The binder covered the β-sheet face of small ribosomal subunit protein bS6, from an unclassified candidate division Zixibacteria organism, together with an adjoining loop. This surface mixed hydrophobic side chains with polar and charged ones.

Target sequence: MRTYELTFILNPNLDEETVSAEIKKIEDQIKSLNGKVLEIQPLGLRSLTYEIKKHRQGNYITIYYEAEPGVSTQIENTMKLNESILRFLTIVLRPSEYTRKEKEEKETPQPESSE

Starting design, a 94-residue minibinder: QSIIEKIIEVFNKVKETGSSLKDIAKDLKKAYKFLGSSKEKAKKGAKEVAKEMGLSDKAADKLEQLFDDLMNTDDEKEARKYIKRFFLLDLPPQ

Computed backbone of the complex, before any changes:
């Protein structure tokens, strides 16, 4: 069982429903491979240093998950075939290197305006 | 194996297989100390890594900036952010 930080960049022209569906596809694949999603951080639109697939912006999302060795390769192989994904990076973390975002913000989508 | 080749190995591990950012930051800091106390030696190492990776001048400048940023930070979370930005943003797509 290992902890992974997956950051991927989506096509900036996808609407919010399509973005949510893309995230859910990855979550479902992780779970189907006996992994556990720990945290999802939608980071929003950001400018790219280089044009990627003719886009100068991308929509950033990070997923932290736990899974057995080999699962991250399968997730990445699926992502390579996904035309909506411009770029991705998986980083293997030791347990001590993953800390839930301390007091930063518990859930990014807050229905209330409080902090 | 030269120090330059070890730096290239660390960066290629992140690019190819995913690896711990903490280990990469530690290896970079060890490489800097191994070359002495000079930030100029660390920047020279970044130029050599950029050459081995076939990076454009723009990407090479970003790698030099990455090395400088890594040498100026004590925070592992900050170091991970710099390395992640480099691999996601500052490397050209092919």
């Amino acid at each position: 069982m290992r902890t992974y930080e997956l950051t991927f960049i989506l096509n900036p022209n996808l609407d919010e429903e399509t973005v949510s569906a893309e995230i859910k596809k990855i979550e479902d694949q992780i779970k189907s491979l006996n992994g556990k999603v720990l945290e999802i951080q939608p980071l929003g639109l950001r400018s790219l240093t280089y044009e990627i697939k003719k886009h100068r912006q991308g929509n950033y999302i990070t997923i932290y998950y736990e899974a057995e060795p080999g699962v991250s390769t399968q997730i990445e192989n699926t992502m390579k075939l996904n035309e909506s994904i411009l770029r991705f990076l998986t980083i293997v973390l030791r347990p001590s290197e993953y800390t839930r975002k301390e007091k930063e913000e518990k859930e990014t989508p807050q229905p209330e305006s409080s902090e | 194996q030269s120090i330059i080749e070890k730096i290239i190995e660390v960066f290629n591990k992140v690019k190819e297989t995913g690896s711990s950012l903490k280990d990469i930051a530690k290896d970079l800091k060890k490489a800097y100390k191994f070359l002495g106390s000079s930030k100029e030696k660390a920047k020279k190492g970044a130029k050599e890594v950029a050459k081995e990776m076939g990076l454009s001048d723009k990407a090479a400048d970003k790698l030099e900036q990455l090395f400088d940023d890594l040498m100026n930070t004590d925070d592992e979370k900050e170091a991970r952010k710099y390395i992640k930005r480099f691999f996601l943003l500052d490397l050209p797509p092919q």

The binder's fifth helix lay across target E5, T7 and R87 to L93, while its fourth helix and C-terminal tail met the target loop bearing T49 and Y50. All structures and binding effects described here were computed, and none was measured. Each round was made from, and compared with, the best design up to that point, called the reference.

## Round 1: D90V

According to the structural model, D90V greatly decreased binding to the target. Binder D90, at the end of helix 5, had hydrogen-bonded to target T49 and, through its backbone, to target Y50. The variant could not be placed reliably, so its contacts were unknown. Valine has no side-chain oxygen to accept a hydrogen bond and suits helices poorly, and either could have mattered. The starting design remained the reference.

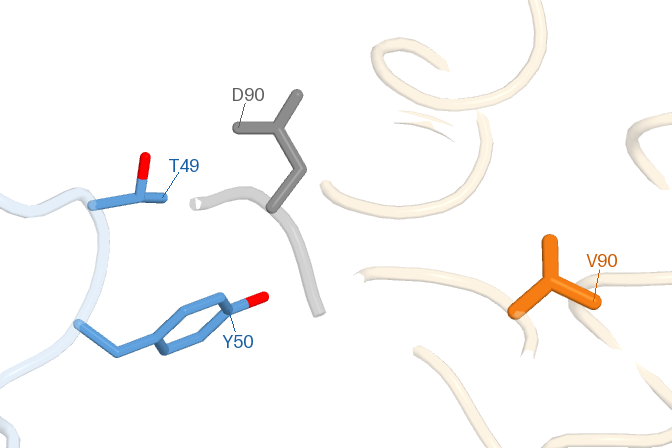
D90V laid onto the earlier pose near target T49 and Y50, with the old side chain gray, the new one orange and target residues blue. Throughout, dashed lines are the polar contacts of just the one model drawn; a bond that most other predictions lack is treated as absent in the text.

## Round 2: P92Q

The model said P92Q severely weakened the interface. In the binder's tail, P92 had rested against target Y50 while its backbone hydrogen-bonded to target R87. No trustworthy complex emerged with glutamine. Proline fits well against aromatic rings and restricts the backbone, so a flexible polar residue may have cost both the packing and the shape of the tail. P92 stayed.

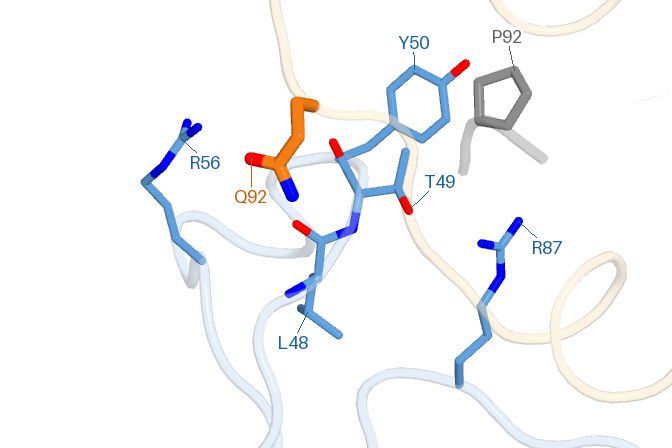
P92Q laid onto the earlier pose, with target T49, Y50 and R87.

## Round 3: K58Y

With K58Y applied, predicted binding was sharply reduced. Binder K58, in helix 4, had lain against target Y50 and donated a hydrogen bond to the backbone of target T49. The variant's position on the target was uncertain. A rigid aromatic ring may have fitted poorly where the slender lysine had reached the loop, and the replacement was dropped.

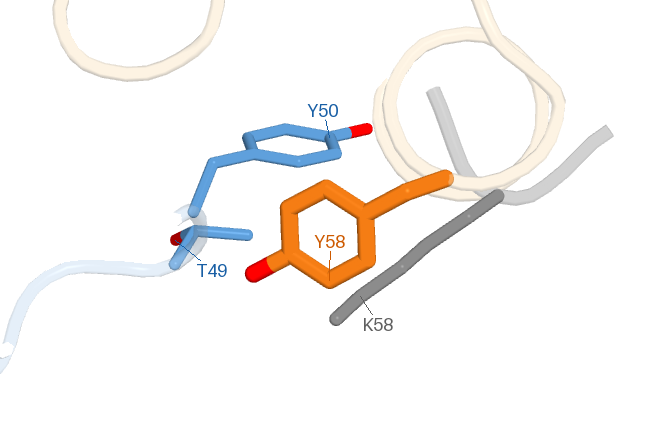
K58Y laid onto the earlier pose, beside target T49 and Y50.

## Round 4: K84Q

K84Q was likely a setback for predicted binding, though a smaller one than those before it. From helix 5, binder K84 had formed a salt bridge with target E5 and both touched and hydrogen-bonded to target T7. The variant gave no dependable arrangement to inspect. Glutamine can hydrogen-bond but is shorter and neutral, which suggested that lysine's charge or reach mattered. The lysine was retained.

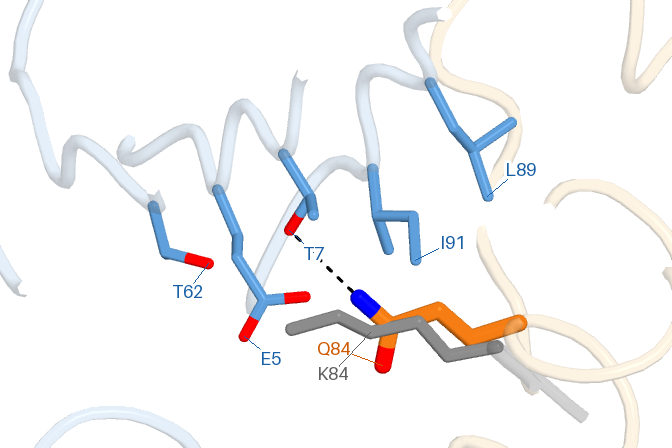
K84Q with target E5, T7, T62, L89 and I91.

## Round 5: F87R

In the structural model, F87R decreased binding by a wide margin. Binder F87, also in helix 5, had covered target L89, and with arginine there the model could not settle on a binding mode. A charged group was probably a poor substitute for an aromatic ring against this hydrophobic part of the sheet. The reference did not change.

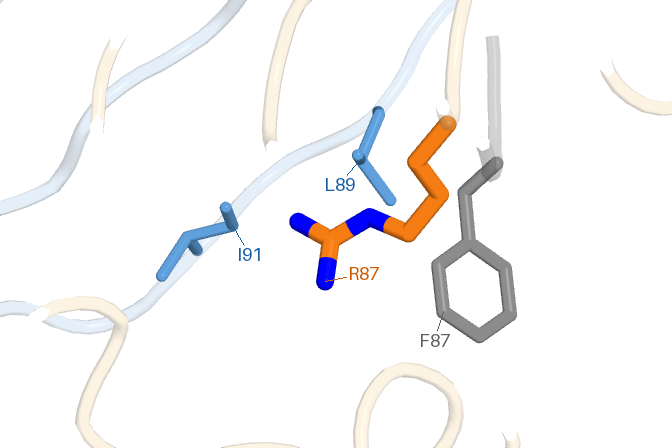
F87R beside target L89 and I91.

## Round 6: L88A

The model indicated that L88A left a much weaker interface. Binder L88 had reached from helix 5 to target T7, F88 and L89, with its backbone hydrogen-bonded to target R87. The variant could not be docked with confidence. Alanine can make the same backbone bond and favors helices, so lost hydrophobic bulk was the likelier cause. The replacement was discarded.

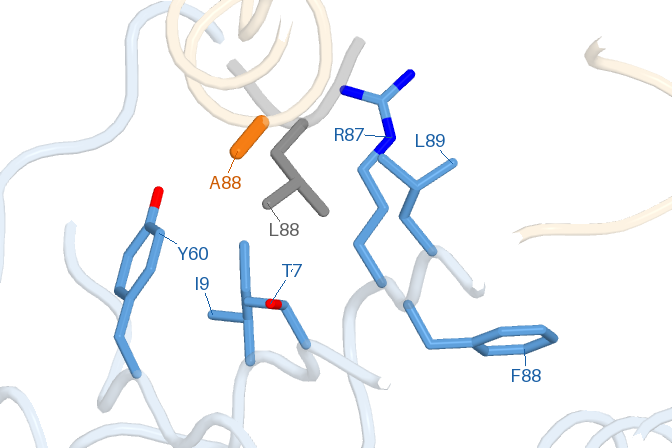
L88A laid onto the earlier pose, among target T7, I9, Y60, R87, F88 and L89.

## Round 7: R80I

With R80I in place, binding was expected to be greatly reduced. Binder R80, earlier in helix 5, had paired with the charge of target E5 and leaned on target L93. Where the variant sat was unresolved. Isoleucine might offer nonpolar contact but cannot form a salt bridge, which again hinted that target E5 favored positive partners. R80 was kept.

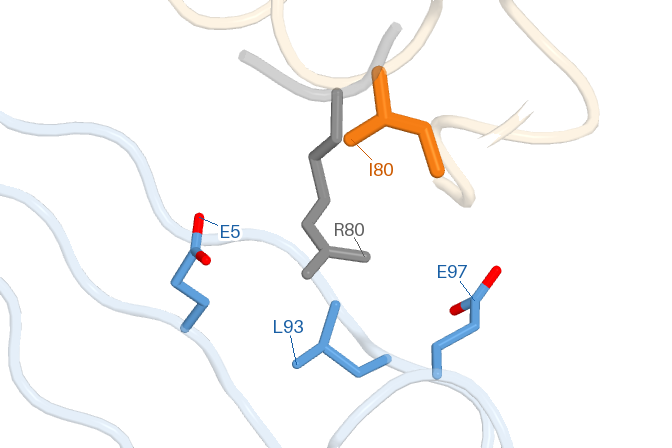
R80I with target E5, L93 and E97.

## Round 8: K22R/L88F

K22R/L88F was a likely step backward in modelled binding. Binder K22, in helix 2, had made no consistent target contact, whereas binder L88 had nestled among target T7, F88 and L89. The new contacts could not be read reliably. Phenylalanine may have fitted the leucine's site poorly, but the paired replacements left the blame unassigned. Neither was carried forward.

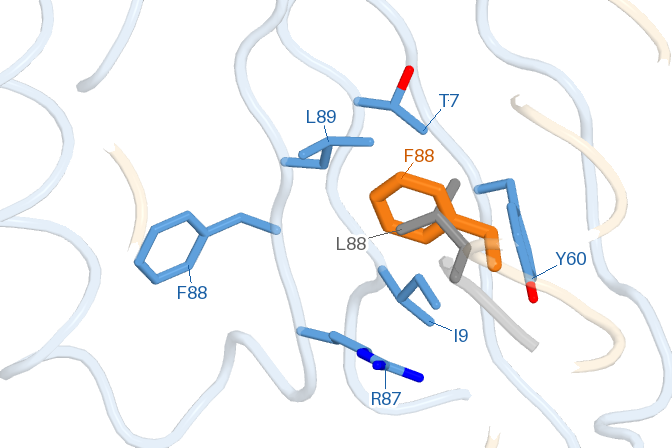
L88F among target T7, I9, Y60, R87, F88 and L89.

## Round 9: G18P

According to the structural model, G18P increased binding to the target. Binder G18, in the loop before helix 2, had only grazed target T90 and V92, whereas proline packed against target Y4 and T90. Next door, binder S19 gained a backbone-to-backbone hydrogen bond with target V92. Farther off, binder L88 gained contact with target Y60, and binder L89 lost its backbone bond to target T49.

Proline plausibly added nonpolar surface while holding a flexible loop in a shape that could pair with the target strand. This variant became the reference.

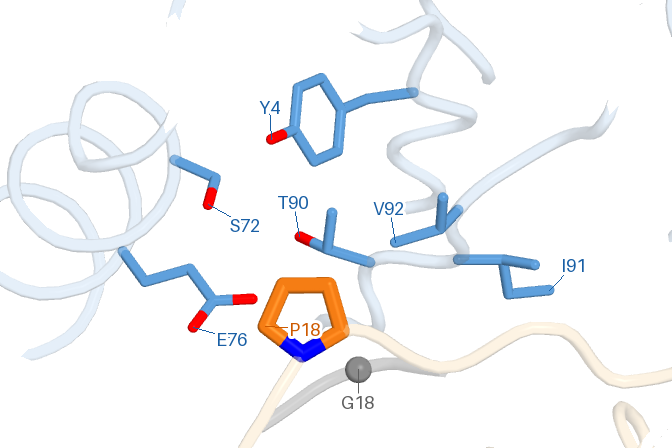
G18P with target Y4, T90, V92 and their neighbors.

## Round 10: K58F/L89F

The model said K58F/L89F weakened the interface considerably. Binder F58 lay against target T49 and Y50 but lacked the lysine's hydrogen bond to the T49 backbone. In helix 5, binder position 89 traded contact with target L48 for packing against target Y60 and a backbone bond to target T49. Binder L88 lost its contacts with target I9 and Y60. The salt bridge to target R94 passed from binder D23 to binder E76, which also came close to the like charge of target E97.

The result echoed K58Y and fitted an aromatic ring being unwelcome at position 58, although L89F could also have contributed. The reference kept G18P alone.

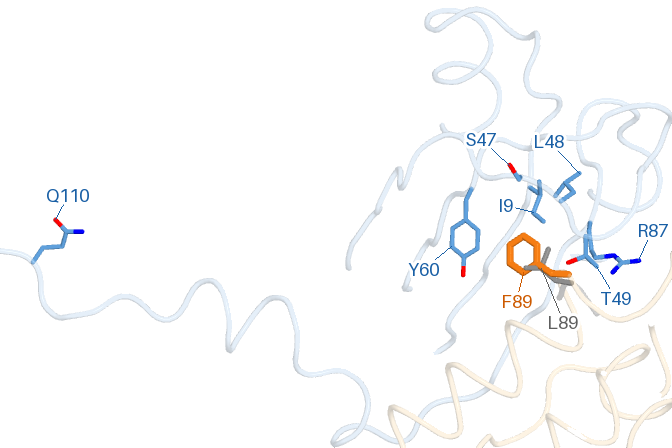
L89F with target I9, L48, T49, Y60 and R87.

## Round 11: R85N

With R85N applied, predicted binding was roughly maintained. Binder R85, in helix 5, had touched P111 in the target's tail, while asparagine hydrogen-bonded to target Y60. Binder S56 and A59 gained contacts with target Y50, as did binder K84 with target Y60. In exchange, binder K58 lost its bond to target T49, and binder F87 and L89 lost their packing against target L89 and L48, respectively. These changes may have offset one another, and the replacement was not adopted.

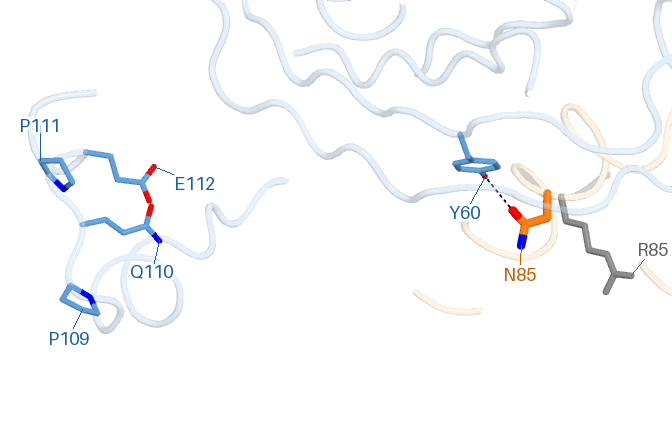
R85N with target Y60 and P109 to E112.

## Round 12: S19T/L89E

S19T/L89E was likely an improvement in computed binding. In the binder loop, T19 preserved the serine's backbone pairing with target V92. Binder position 89 gave up contact with target L48, and the glutamate instead lay against target Y60, hydrogen-bonded to it and made a backbone bond to target R87.

Glutamate can suit a tyrosine because its methylene groups meet the ring while its carboxylate accepts a bond from the hydroxyl. The visible changes were at position 89, but threonine might also have steadied the loop, and neither was tested alone. Both joined G18P in the new reference.

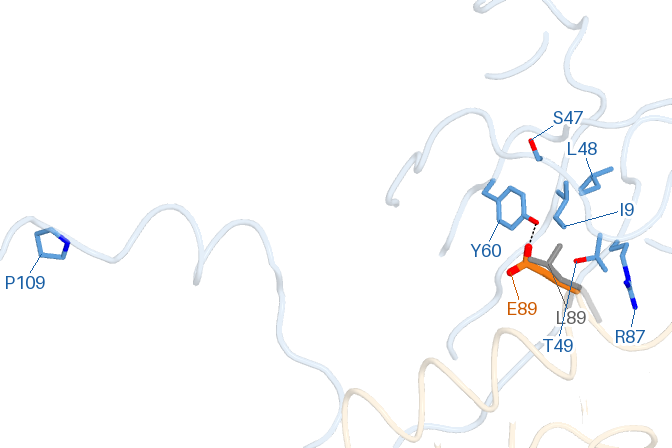
L89E with target L48, T49, Y60 and R87.

## Round 13: S56T

By the structural model's account, S56T left binding essentially unaffected. Binder S56, in the loop before helix 4, had merely brushed target Y50, and threonine did the same. An extra methyl group at the rim apparently had little to meet or disturb. The reference kept serine.

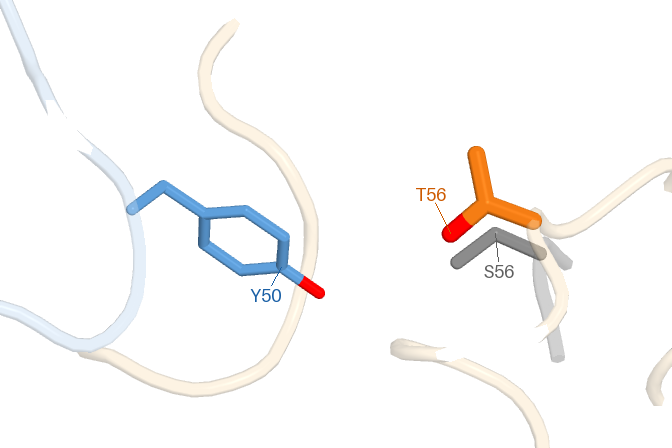
S56T beside target Y50.

## Round 14: L21R/A59R

The model reported a far weaker interface for L21R/A59R. Binder L21, in helix 2, had packed against target I91. The arginine instead formed a salt bridge with target E76, touched target L89 and hydrogen-bonded to the backbone of target T90. In helix 4, binder R59 rested on target Y50, which alanine had scarcely reached.

Binder R80 and K84 gained packing on the sheet, and binder E76 replaced D23 as the partner of target R94. However, binder T19 lost its backbone pairing with target V92, and binder K58 its bond to target T49. The new contacts apparently did not make up for those displaced, though this round could not separate the arginines. Both were dropped.

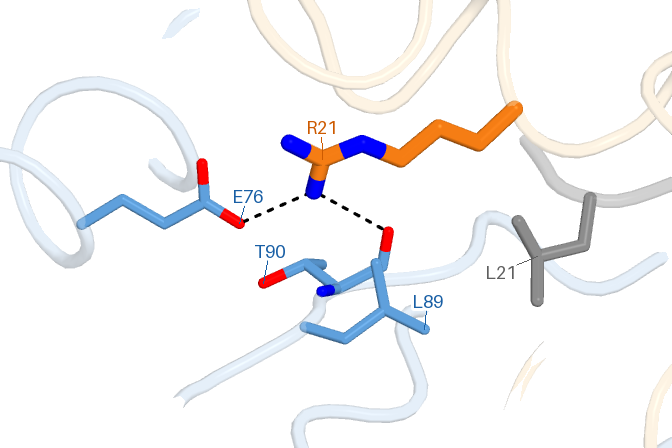
L21R with target E76, L89 and T90, the old binder laid onto the new pose.

## Round 15: S20P

With S20P applied, binding was predicted to be enhanced. Binder S20, in the loop just before helix 2, had made only glancing contact with target V92 and E97, whereas proline packed against V92. Binder L21 gained a backbone-to-backbone bond with that same valine, and binder P18 reached target S72 and E76. Lost were the salt bridge from binder D23 to target R94, the bond from binder K58 to target T49 and the contact of binder L88 with target I9.

As at position 18, proline may have stiffened the loop in a shape suited to the target strand. S20P was added to the reference.

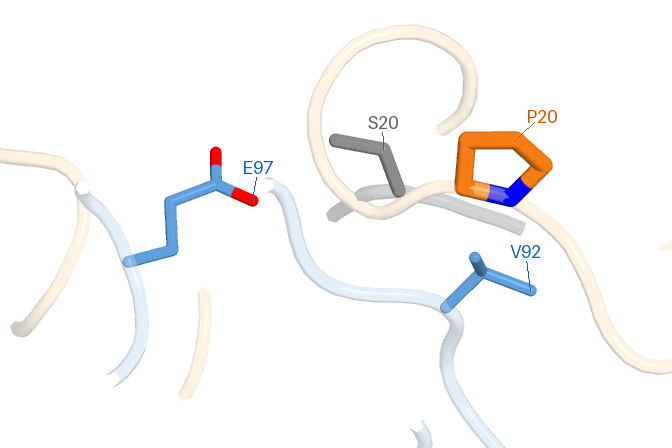
S20P with target V92 and E97.

## Round 16: L21R

L21R was likely a major setback for predicted binding. Binder L21 had sat against target I91 and L93 while pairing its backbone with target V92, but arginine only skimmed V92. Binder T19 and P20 also lost their hold on that valine. Binder R80 exchanged its bond to the backbone of target E97 for a salt bridge with that residue, and both R80 and K84 gained packing on the sheet.

This showed that L21R was damaging in the model even without A59R. Both variants carrying it lost the T19 pairing, suggesting that leucine's hydrophobic contact anchored the preceding loop. The leucine stayed.

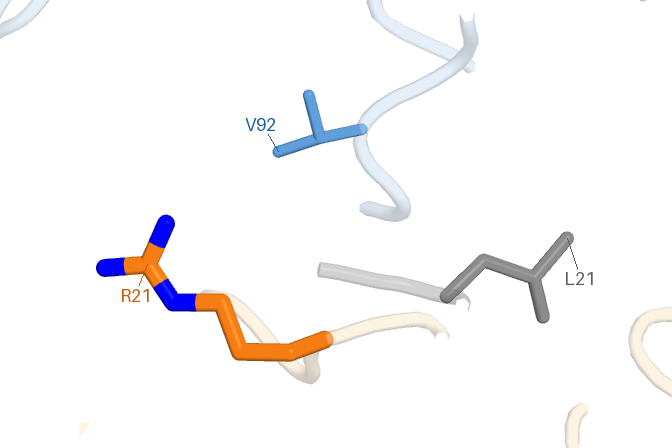
L21R beside target V92, the old binder laid onto the new pose.

## The resulting design

The best design came from round 15 and carried G18P/S19T/S20P/L89E. It was predicted to bind far better than the starting design, with a confidently modelled interface.

Final sequence: QSIIEKIIEVFNKVKETPTPLKDIAKDLKKAYKFLGSSKEKAKKGAKEVAKEMGLSDKAADKLEQLFDDLMNTDDEKEARKYIKRFFLEDLPPQ

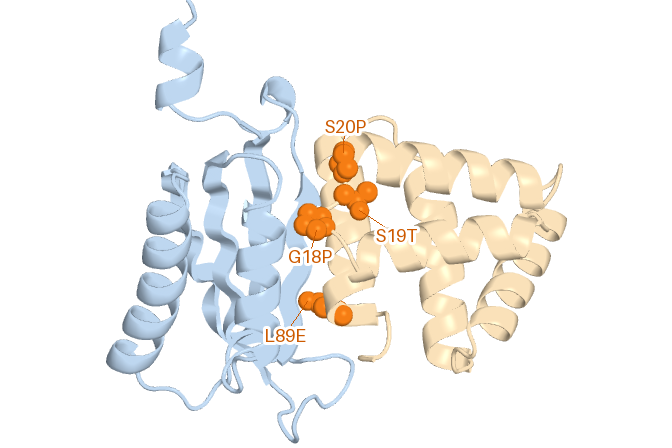
The whole final complex, with the target pale blue, the binder pale orange and side chains that differ from the start as orange spheres.

## What the target wanted

On the sheet, the predictions favored long, positive side chains at binder positions 80 and 84, facing target E5, and hydrophobic ones at 87 and 88, over target L89. Leucine was the best residue tried at 88. Glutamate at binder 89, against target Y60, was favored in combination with T19.

Along target T90 to L93, they favored prolines at binder 18 and 20, backbone pairing with target V92 and a leucine at binder 21. Near target Y50 and R87, they favored keeping binder P92, D90 and K58. The final contacts did not fully explain the last two, since neither retained its hydrogen bond to target T49. Binder positions 56 and 85 tolerated the replacements tried without benefiting.

The predictions argued against arginine at the hydrophobic positions 21 and 87, aromatic rings at 58, neutral residues at 80 and 84, a shortened side chain at 88, valine at 90 and glutamine at 92. They also gave little reason to pursue new salt bridges at the expense of hydrophobic packing and backbone pairing.